The target is a hemerythrin domain-containing protein from Nannocystis.

Target sequence: MASIVDHLREEHERLRHSVRCLYSIAAGVDPQQQFYQLLCQYTAYARAEERILYSYMLHVRHLRERAVQGLEEHEQLDALFCRAEQTPCGCARWNATVRQLCERMSRHLREEERSLFELARTALTGQEAAGLGICFVAERTRVYRDLVHLKETTGPNPR

Starting nanobody, numbered sequentially along the chain: QVQLQESGGGLVQPGGSLRLSCAASGSISSILWMGWYRQVPGKERELVATILELDVTIFADSARGRFTISRGNAKNTVYLQMNNLKPEDTAVYYCWSIESSYKLVDTWGQGTQVTVSS

This is the structural model for those sequences.
Amino acid sequence: MASIVDHLREEHERLRHSVRCLYSIAAGVDPQQQFYQLLCQYTAYARAEERILYSYMLHVRHLRERAVQGLEEHEQLDALFCRAEQTPCGCARWNATVRQLCERMSRHLREEERSLFELARTALTGQEAAGLGICFVAERTRVYRDLVHLKETTGPNPR
Amino acid sequence: QVQLQESGGGLVQPGGSLRLSCAASGSISSILWMGWYRQVPGKERELVATILELDVTIFADSARGRFTISRGNAKNTVYLQMNNLKPEDTAVYYCWSIESSYKLVDTWGQGTQVTVSS
């Protein structure tokens, strides 16, 4: 059965792909659409990881420090996403912010793969890790749906 | 706001059993996890067992196999069944919950004493 670490690894690969797409900006690619995709994907991943895995780790002594680090890294990423959202797409400031975001994201993913995944694997039984995996997927799906719904409901200008 | 109320602690002989209860009230729809921690005087609180939605459970190594955690019919009550109790299980047991709010706000009960001694 797929564990929470397996699902996080899959999410990391999807995020890494989206970062590469946004950072490269090939001819014909819509950078605003690519940024929005990464924002929704990241936010759903981050909220689910916090709620399902970090919340458990905060209350296990030898895991606590790693969870605090992850929360701080997510706060930094959240701030960069917020800054980019408030900046006109494609301007020099936006490009600089997106570059910083992509670099910070890549570092965050590597750090989790280097440390977090092994800590989670050793702390949880196979059954526990599989159960958290189910919960992570459900929470990520719920957050993603709510983000897309929110965007749709803030849309039309009244005439 | 979530409030937690524990019950069921007491004095028991080694090998005995106790069942702890925790009732949540207030903003209970936002609860992700409920569970039990314990604290021996002079030491940090440590995890005993937790349960989240979909009845996924996690146990500390010291509790696995001897303790079970379950949810009541109303979903706002969590039980810790403690079997084959040992003197090392003596502690104040706290109910704990985590909400799905922006900052992962946790809430603690007042604690209930469990004493295992002959």

All structures here are modeled, and every effect on binding is predicted rather than measured.

The binder's L52, in CDR2, rests against target C135. Does L52N give better predicted affinity than the starting design has? Yes, and this variant becomes the reference, the best design so far, on which further mutations are made. N52 only grazes target L132 and C135, but binder W33 gains packing with target S55, and binder T50 with target Y56. The benefit may come from these neighbors settling differently.

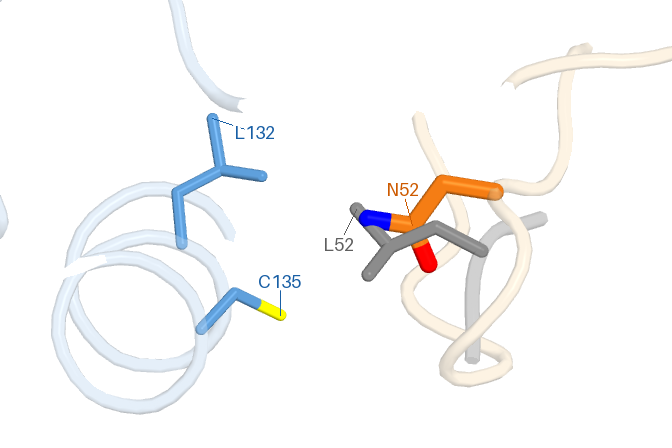
L52N, with the old side chain in gray, the new one in orange, and target L132 and C135 in blue. Dashes in these pictures mark polar contacts in a single prediction; some don't hold up in repeat predictions, and the text doesn't count them.

In CDR1, binder L32 lies against target R51. Does L32E reduce predicted affinity? Yes, sharply. Although glutamate might seem a natural partner for arginine, the variant has no reliable modeled placement, so there are no contacts to explain the loss.

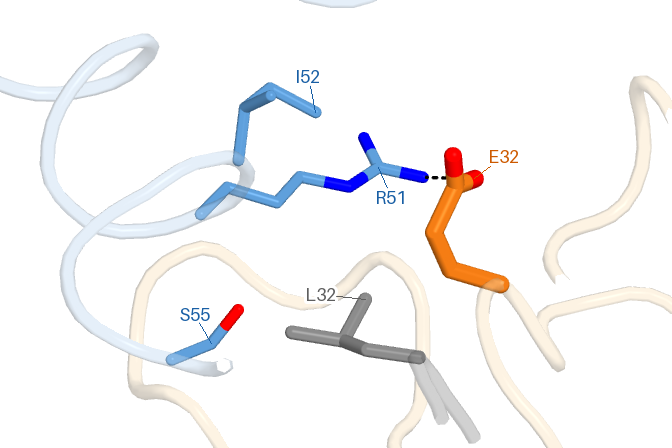
L32E beside target R51, I52 and S55.

Does L32Q, replacing the same leucine on target R51, enhance modeled binding? No, it greatly reduces it. Q32 still touches R51 and adds a hydrogen bond to its backbone, but binder L47 and T50 lose target Y56, and binder I98 loses target S55. Both polar replacements fare badly, suggesting that this site prefers a nonpolar side chain.

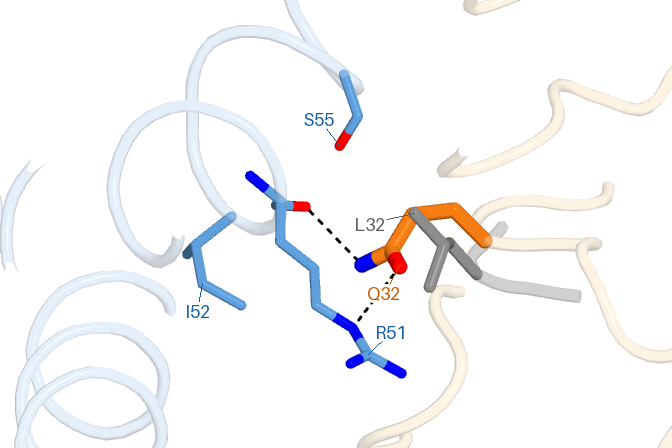
L32Q beside target R51, I52 and S55.

Binder V56, in CDR2, sits against G131 and L132 on a target helix. Does V56I give better predicted affinity than the reference has? No, poorer. Isoleucine also reaches target C135, but binder L47 and I98 lose their contacts with target Y56 and S55, respectively. The extra bulk may nudge the binder out of position.

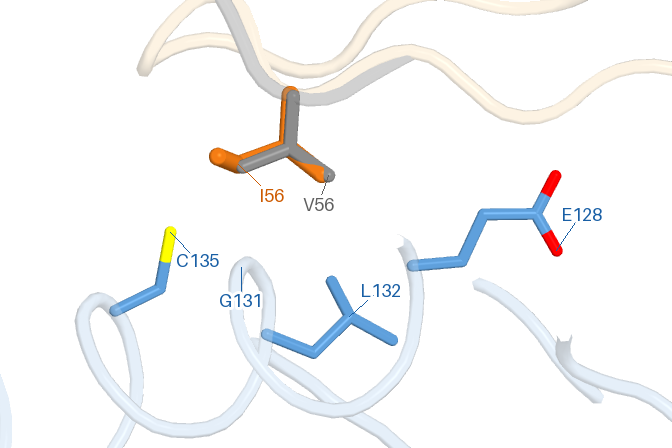
V56I with target E128, G131, L132 and C135.

Binder L54, also in CDR2, touches target C135. Does L54Y reduce predicted affinity? No, it raises it, and the mutation joins L52N in the reference. Tyrosine keeps C135, reaches target I52 and hydrogen-bonds to target E139, while binder V56 picks up C135. A ring tipped with a hydroxyl seems well suited to a nonpolar patch bordered by an acid.

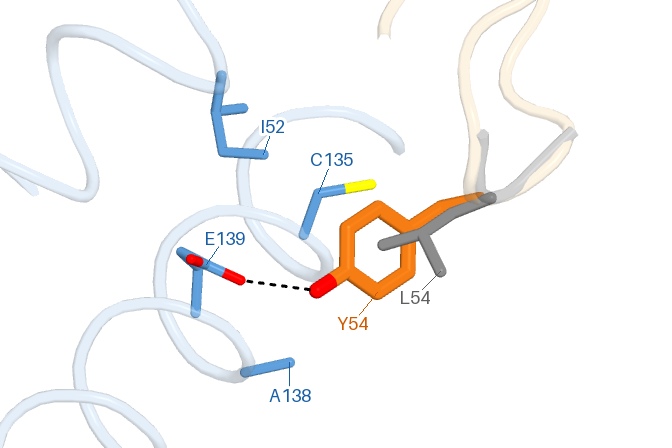
L54Y with target I52, C135, A138 and E139.

The binder's CDR2 residue I58 nestles among target Y56, L124 and E128. Does I58L enhance modeled binding? No, it weakens it greatly. Leucine keeps Y56 and E128 but loses L124, and the losses elsewhere include the salt bridge from binder E53 to target R51. The two side chains are the same size, so the position of the branch probably matters.

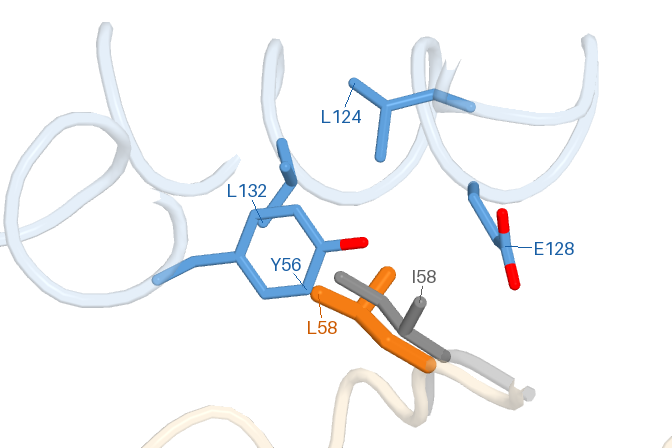
I58L with target Y56, L124, E128 and L132.

Binder W33, in CDR1, hydrogen-bonds to target S55 and lies against S55, Y56 and L132. Does W33E give better predicted affinity than the reference has? No, far poorer. No dependable bound arrangement emerges. A small, charged side chain probably cannot cover this largely nonpolar surface as the indole ring does.

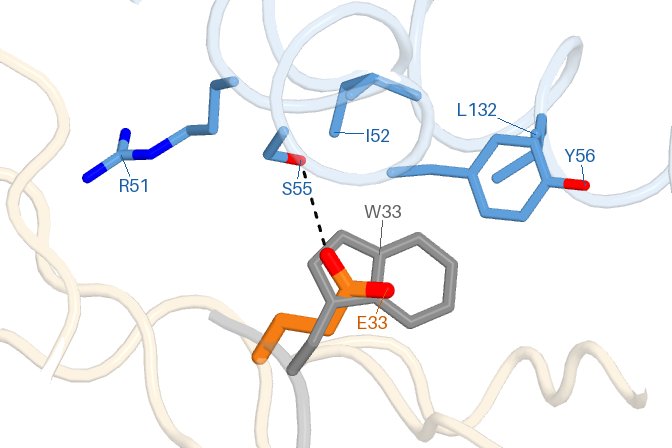
W33E with target R51, I52, S55, Y56 and L132.

Binder Y54 touches target I52 and C135 and hydrogen-bonds to target E139. Does Y54E reduce predicted affinity? Yes, it does. Glutamate retains only C135, and binder V56 loses its own contact with that residue. The likely costs are the missing ring and hydrogen bond, perhaps along with an acid placed near E139.

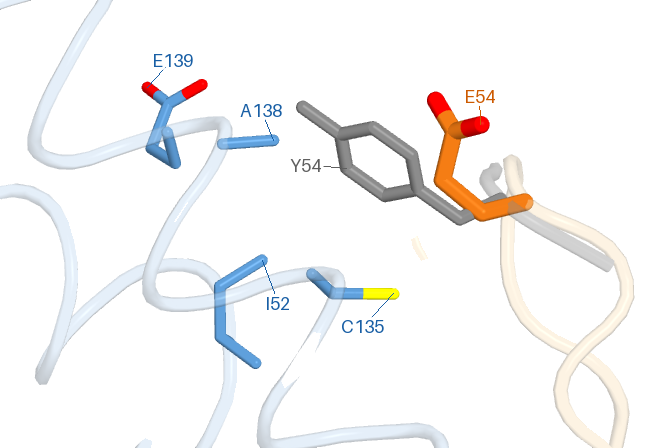
Y54E with target I52, C135, A138 and E139.

Binder E53, in CDR2, forms a salt bridge with target R51. Does E53T enhance modeled binding? No, it reduces it. Threonine makes no lasting contact with the target. Binder Y54 gains target A138, but binder I58 and R64 lose target L124 and T125, respectively. The loss could reflect threonine's short reach or a shift in the loop as much as the missing charge.

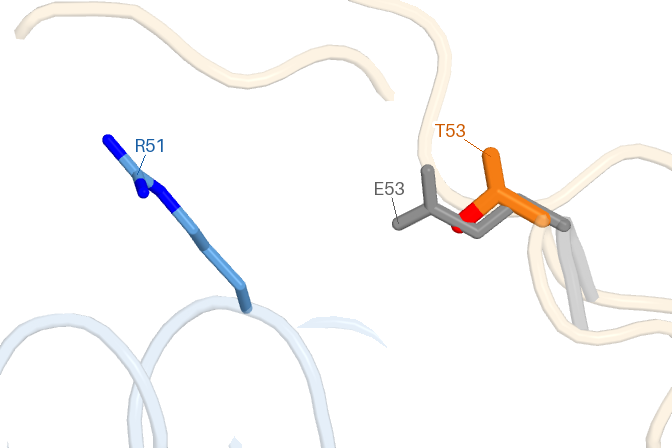
E53T beside target R51.

In CDR3, binder I98 leans on target H59. Does I98Q give better predicted affinity than the reference has? No, much poorer. Glutamine touches target S55 and H59 and hydrogen-bonds to the histidine, while binder D106 stops packing against it. Burying a polar amide may cost more than the new bond returns.

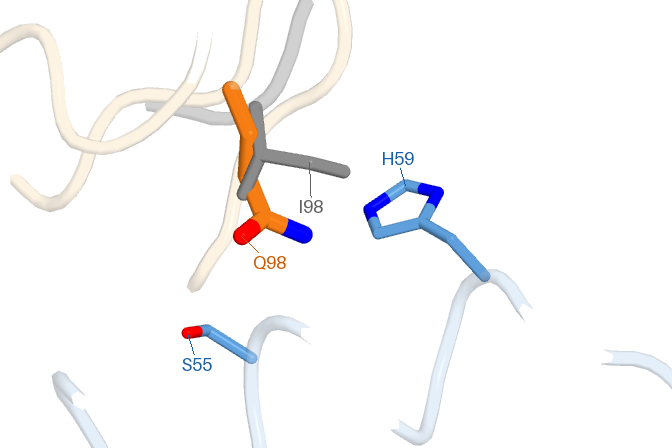
I98Q with target S55 and H59.

Binder Y54 meets target I52 and C135 and offers its hydroxyl to target E139. Does Y54F reduce predicted affinity? Yes, it lowers it. Phenylalanine keeps I52 and C135 but cannot bond to E139. Elsewhere, binder V56 loses C135 and binder W96 gains a hydrogen bond to target H59. Since only the hydroxyl is removed, that group appears to supply part of tyrosine's advantage.

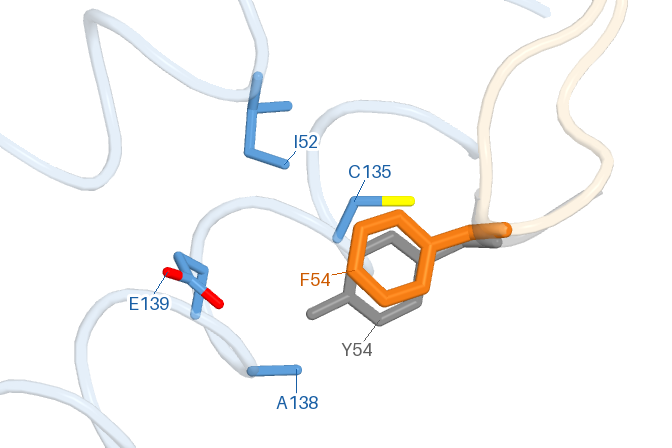
Y54F with target I52, C135, A138 and E139.

Does I58F, at the binder position that contacts target Y56, L124 and E128, enhance modeled binding? No, it reduces it severely. The ring trades target L124 for L132. Despite some gains elsewhere, binder F59 loses its backbone hydrogen bond to E128, and binder L47 and T50 come off target Y56. Leucine and phenylalanine both lose L124, suggesting that this site needs isoleucine's shape as well as its hydrophobicity.

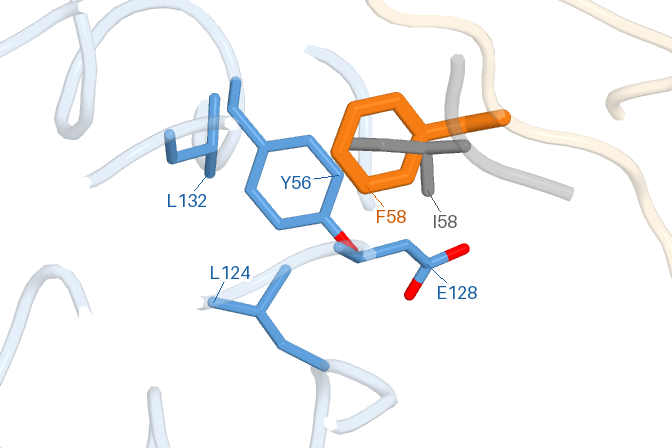
I58F with target Y56, L124, E128 and L132.

Binder W33 spans target S55, Y56 and L132, with a hydrogen bond to the serine. Does W33M give better predicted affinity than the reference has? No, far poorer. Methionine touches S55 and Y56 but loses both L132 and the hydrogen bond. A flexible nonpolar chain apparently cannot replace a broad ring bearing a hydrogen-bond donor.

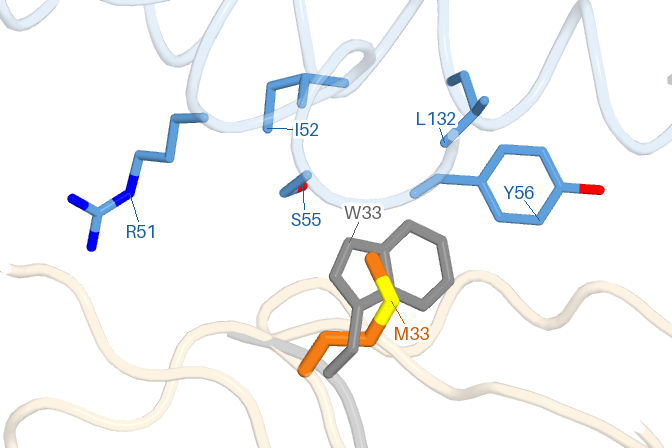
W33M with target R51, I52, S55, Y56 and L132.

Binder I98 contacts target H59. Does I98V reduce predicted affinity? No, it raises it, and the reference now carries this mutation too. Valine keeps H59, and no change in contacts explains the gain. Taken with the glutamine variant, the result suggests that a compact nonpolar residue fits well here.

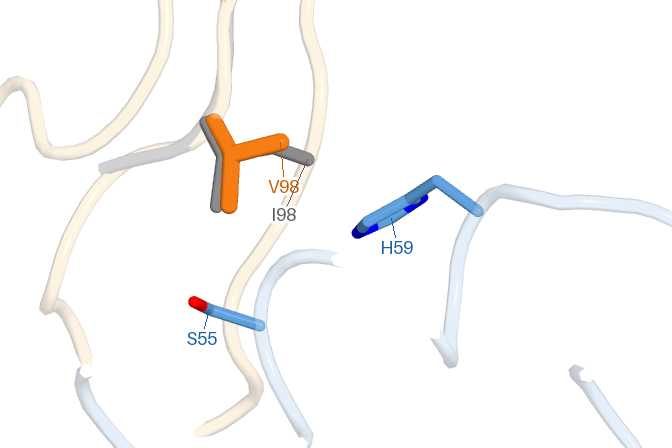
I98V with target S55 and H59.

Does Y54I, replacing the binder tyrosine that reaches target I52, C135 and E139, enhance modeled binding? No, it greatly reduces it. Isoleucine touches only C135, while binder V56 loses that residue and binder L104 loses target L71. A short, branched side chain seems unable to span the patch.

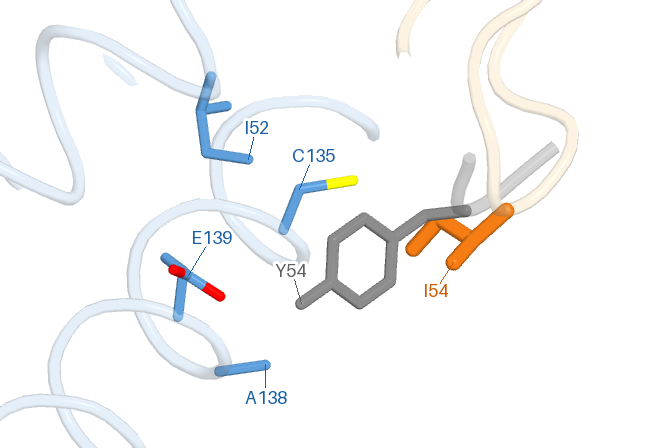
Y54I with target I52, C135, A138 and E139.

Binder W33 covers target Y56 and L132 and hydrogen-bonds to target S55. Does W33K give better predicted affinity than the reference has? No, much poorer. The variant cannot be placed on the target with confidence. Acidic, basic and nonpolar replacements all do badly, which points to a need for the indole itself.

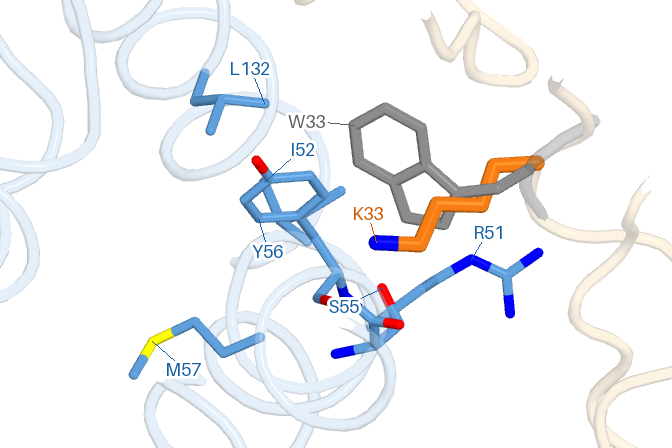
W33K laid onto the earlier design's pose, with target R51, I52, S55, Y56, M57 and L132.

Binder E53 pairs its charge with target R51. Does E53L reduce predicted affinity? No, it leaves it about the same, and the reference keeps glutamate. Leucine only brushes target R51 and I52, while binder L104 gains a contact with the target's Y54. The salt bridge therefore looks replaceable, and lost charge alone is unlikely to explain the threonine result.

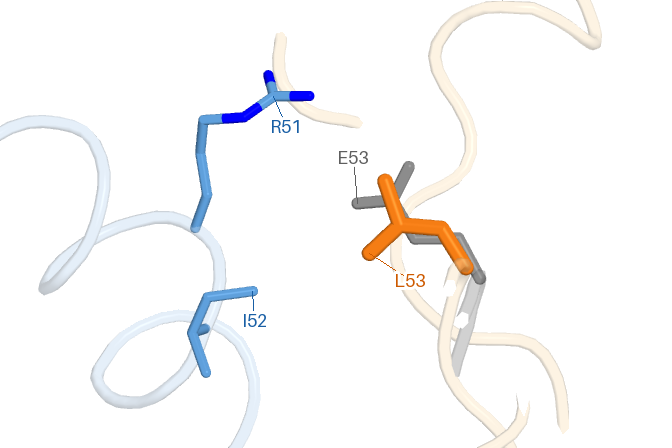
E53L beside target R51 and I52.

Binder D106, in CDR3, touches target H59 and hydrogen-bonds to it. Does D106S enhance modeled binding? No, binding is essentially unaltered, and aspartate stays. Serine keeps the contact without the hydrogen bond, so that bond probably contributes little.

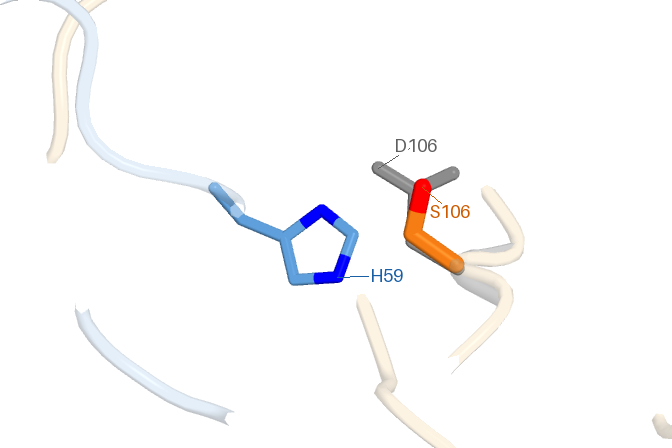
D106S beside target H59.

The best design overall carries L52N, L54Y and I98V. It is predicted to bind far better than the starting nanobody, and its interface is modeled with confidence.

Final sequence: QVQLQESGGGLVQPGGSLRLSCAASGSISSILWMGWYRQVPGKERELVATINEYDVTIFADSARGRFTISRGNAKNTVYLQMNNLKPEDTAVYYCWSVESSYKLVDTWGQGTQVTVSS

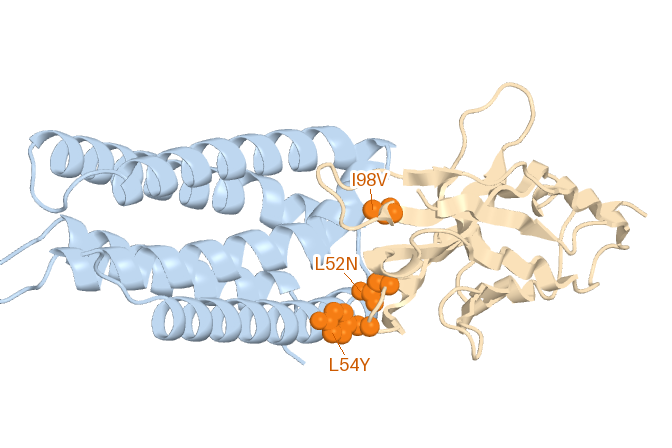
The final complex, with the target in pale blue, the binder in pale orange and the side chains that differ from the start as orange spheres.

The predictions favor a binder that covers this mostly helical site with closely fitting side chains. Binder position 33 calls for tryptophan over target S55, Y56 and L132, and position 58 for isoleucine against target Y56, L124 and E128. Binder position 54 does best with tyrosine, which combines packing on target I52 and C135 with a hydrogen bond to E139.

Around these anchors, the models favor leucine at binder position 32 against target R51, valine at 56 against target G131, and valine at 98 against target H59. Elsewhere on the binder, asparagine is preferred to leucine at 52, position 53 accepts glutamate or leucine, and 106 accepts aspartate or serine.

The predictions argue against replacing the binder's W33, Y54 or I58, enlarging its V56, or placing threonine at 53. They also disfavor polar side chains at binder positions 32 and 98, where glutamine gains a hydrogen bond yet is expected to bind far more weakly.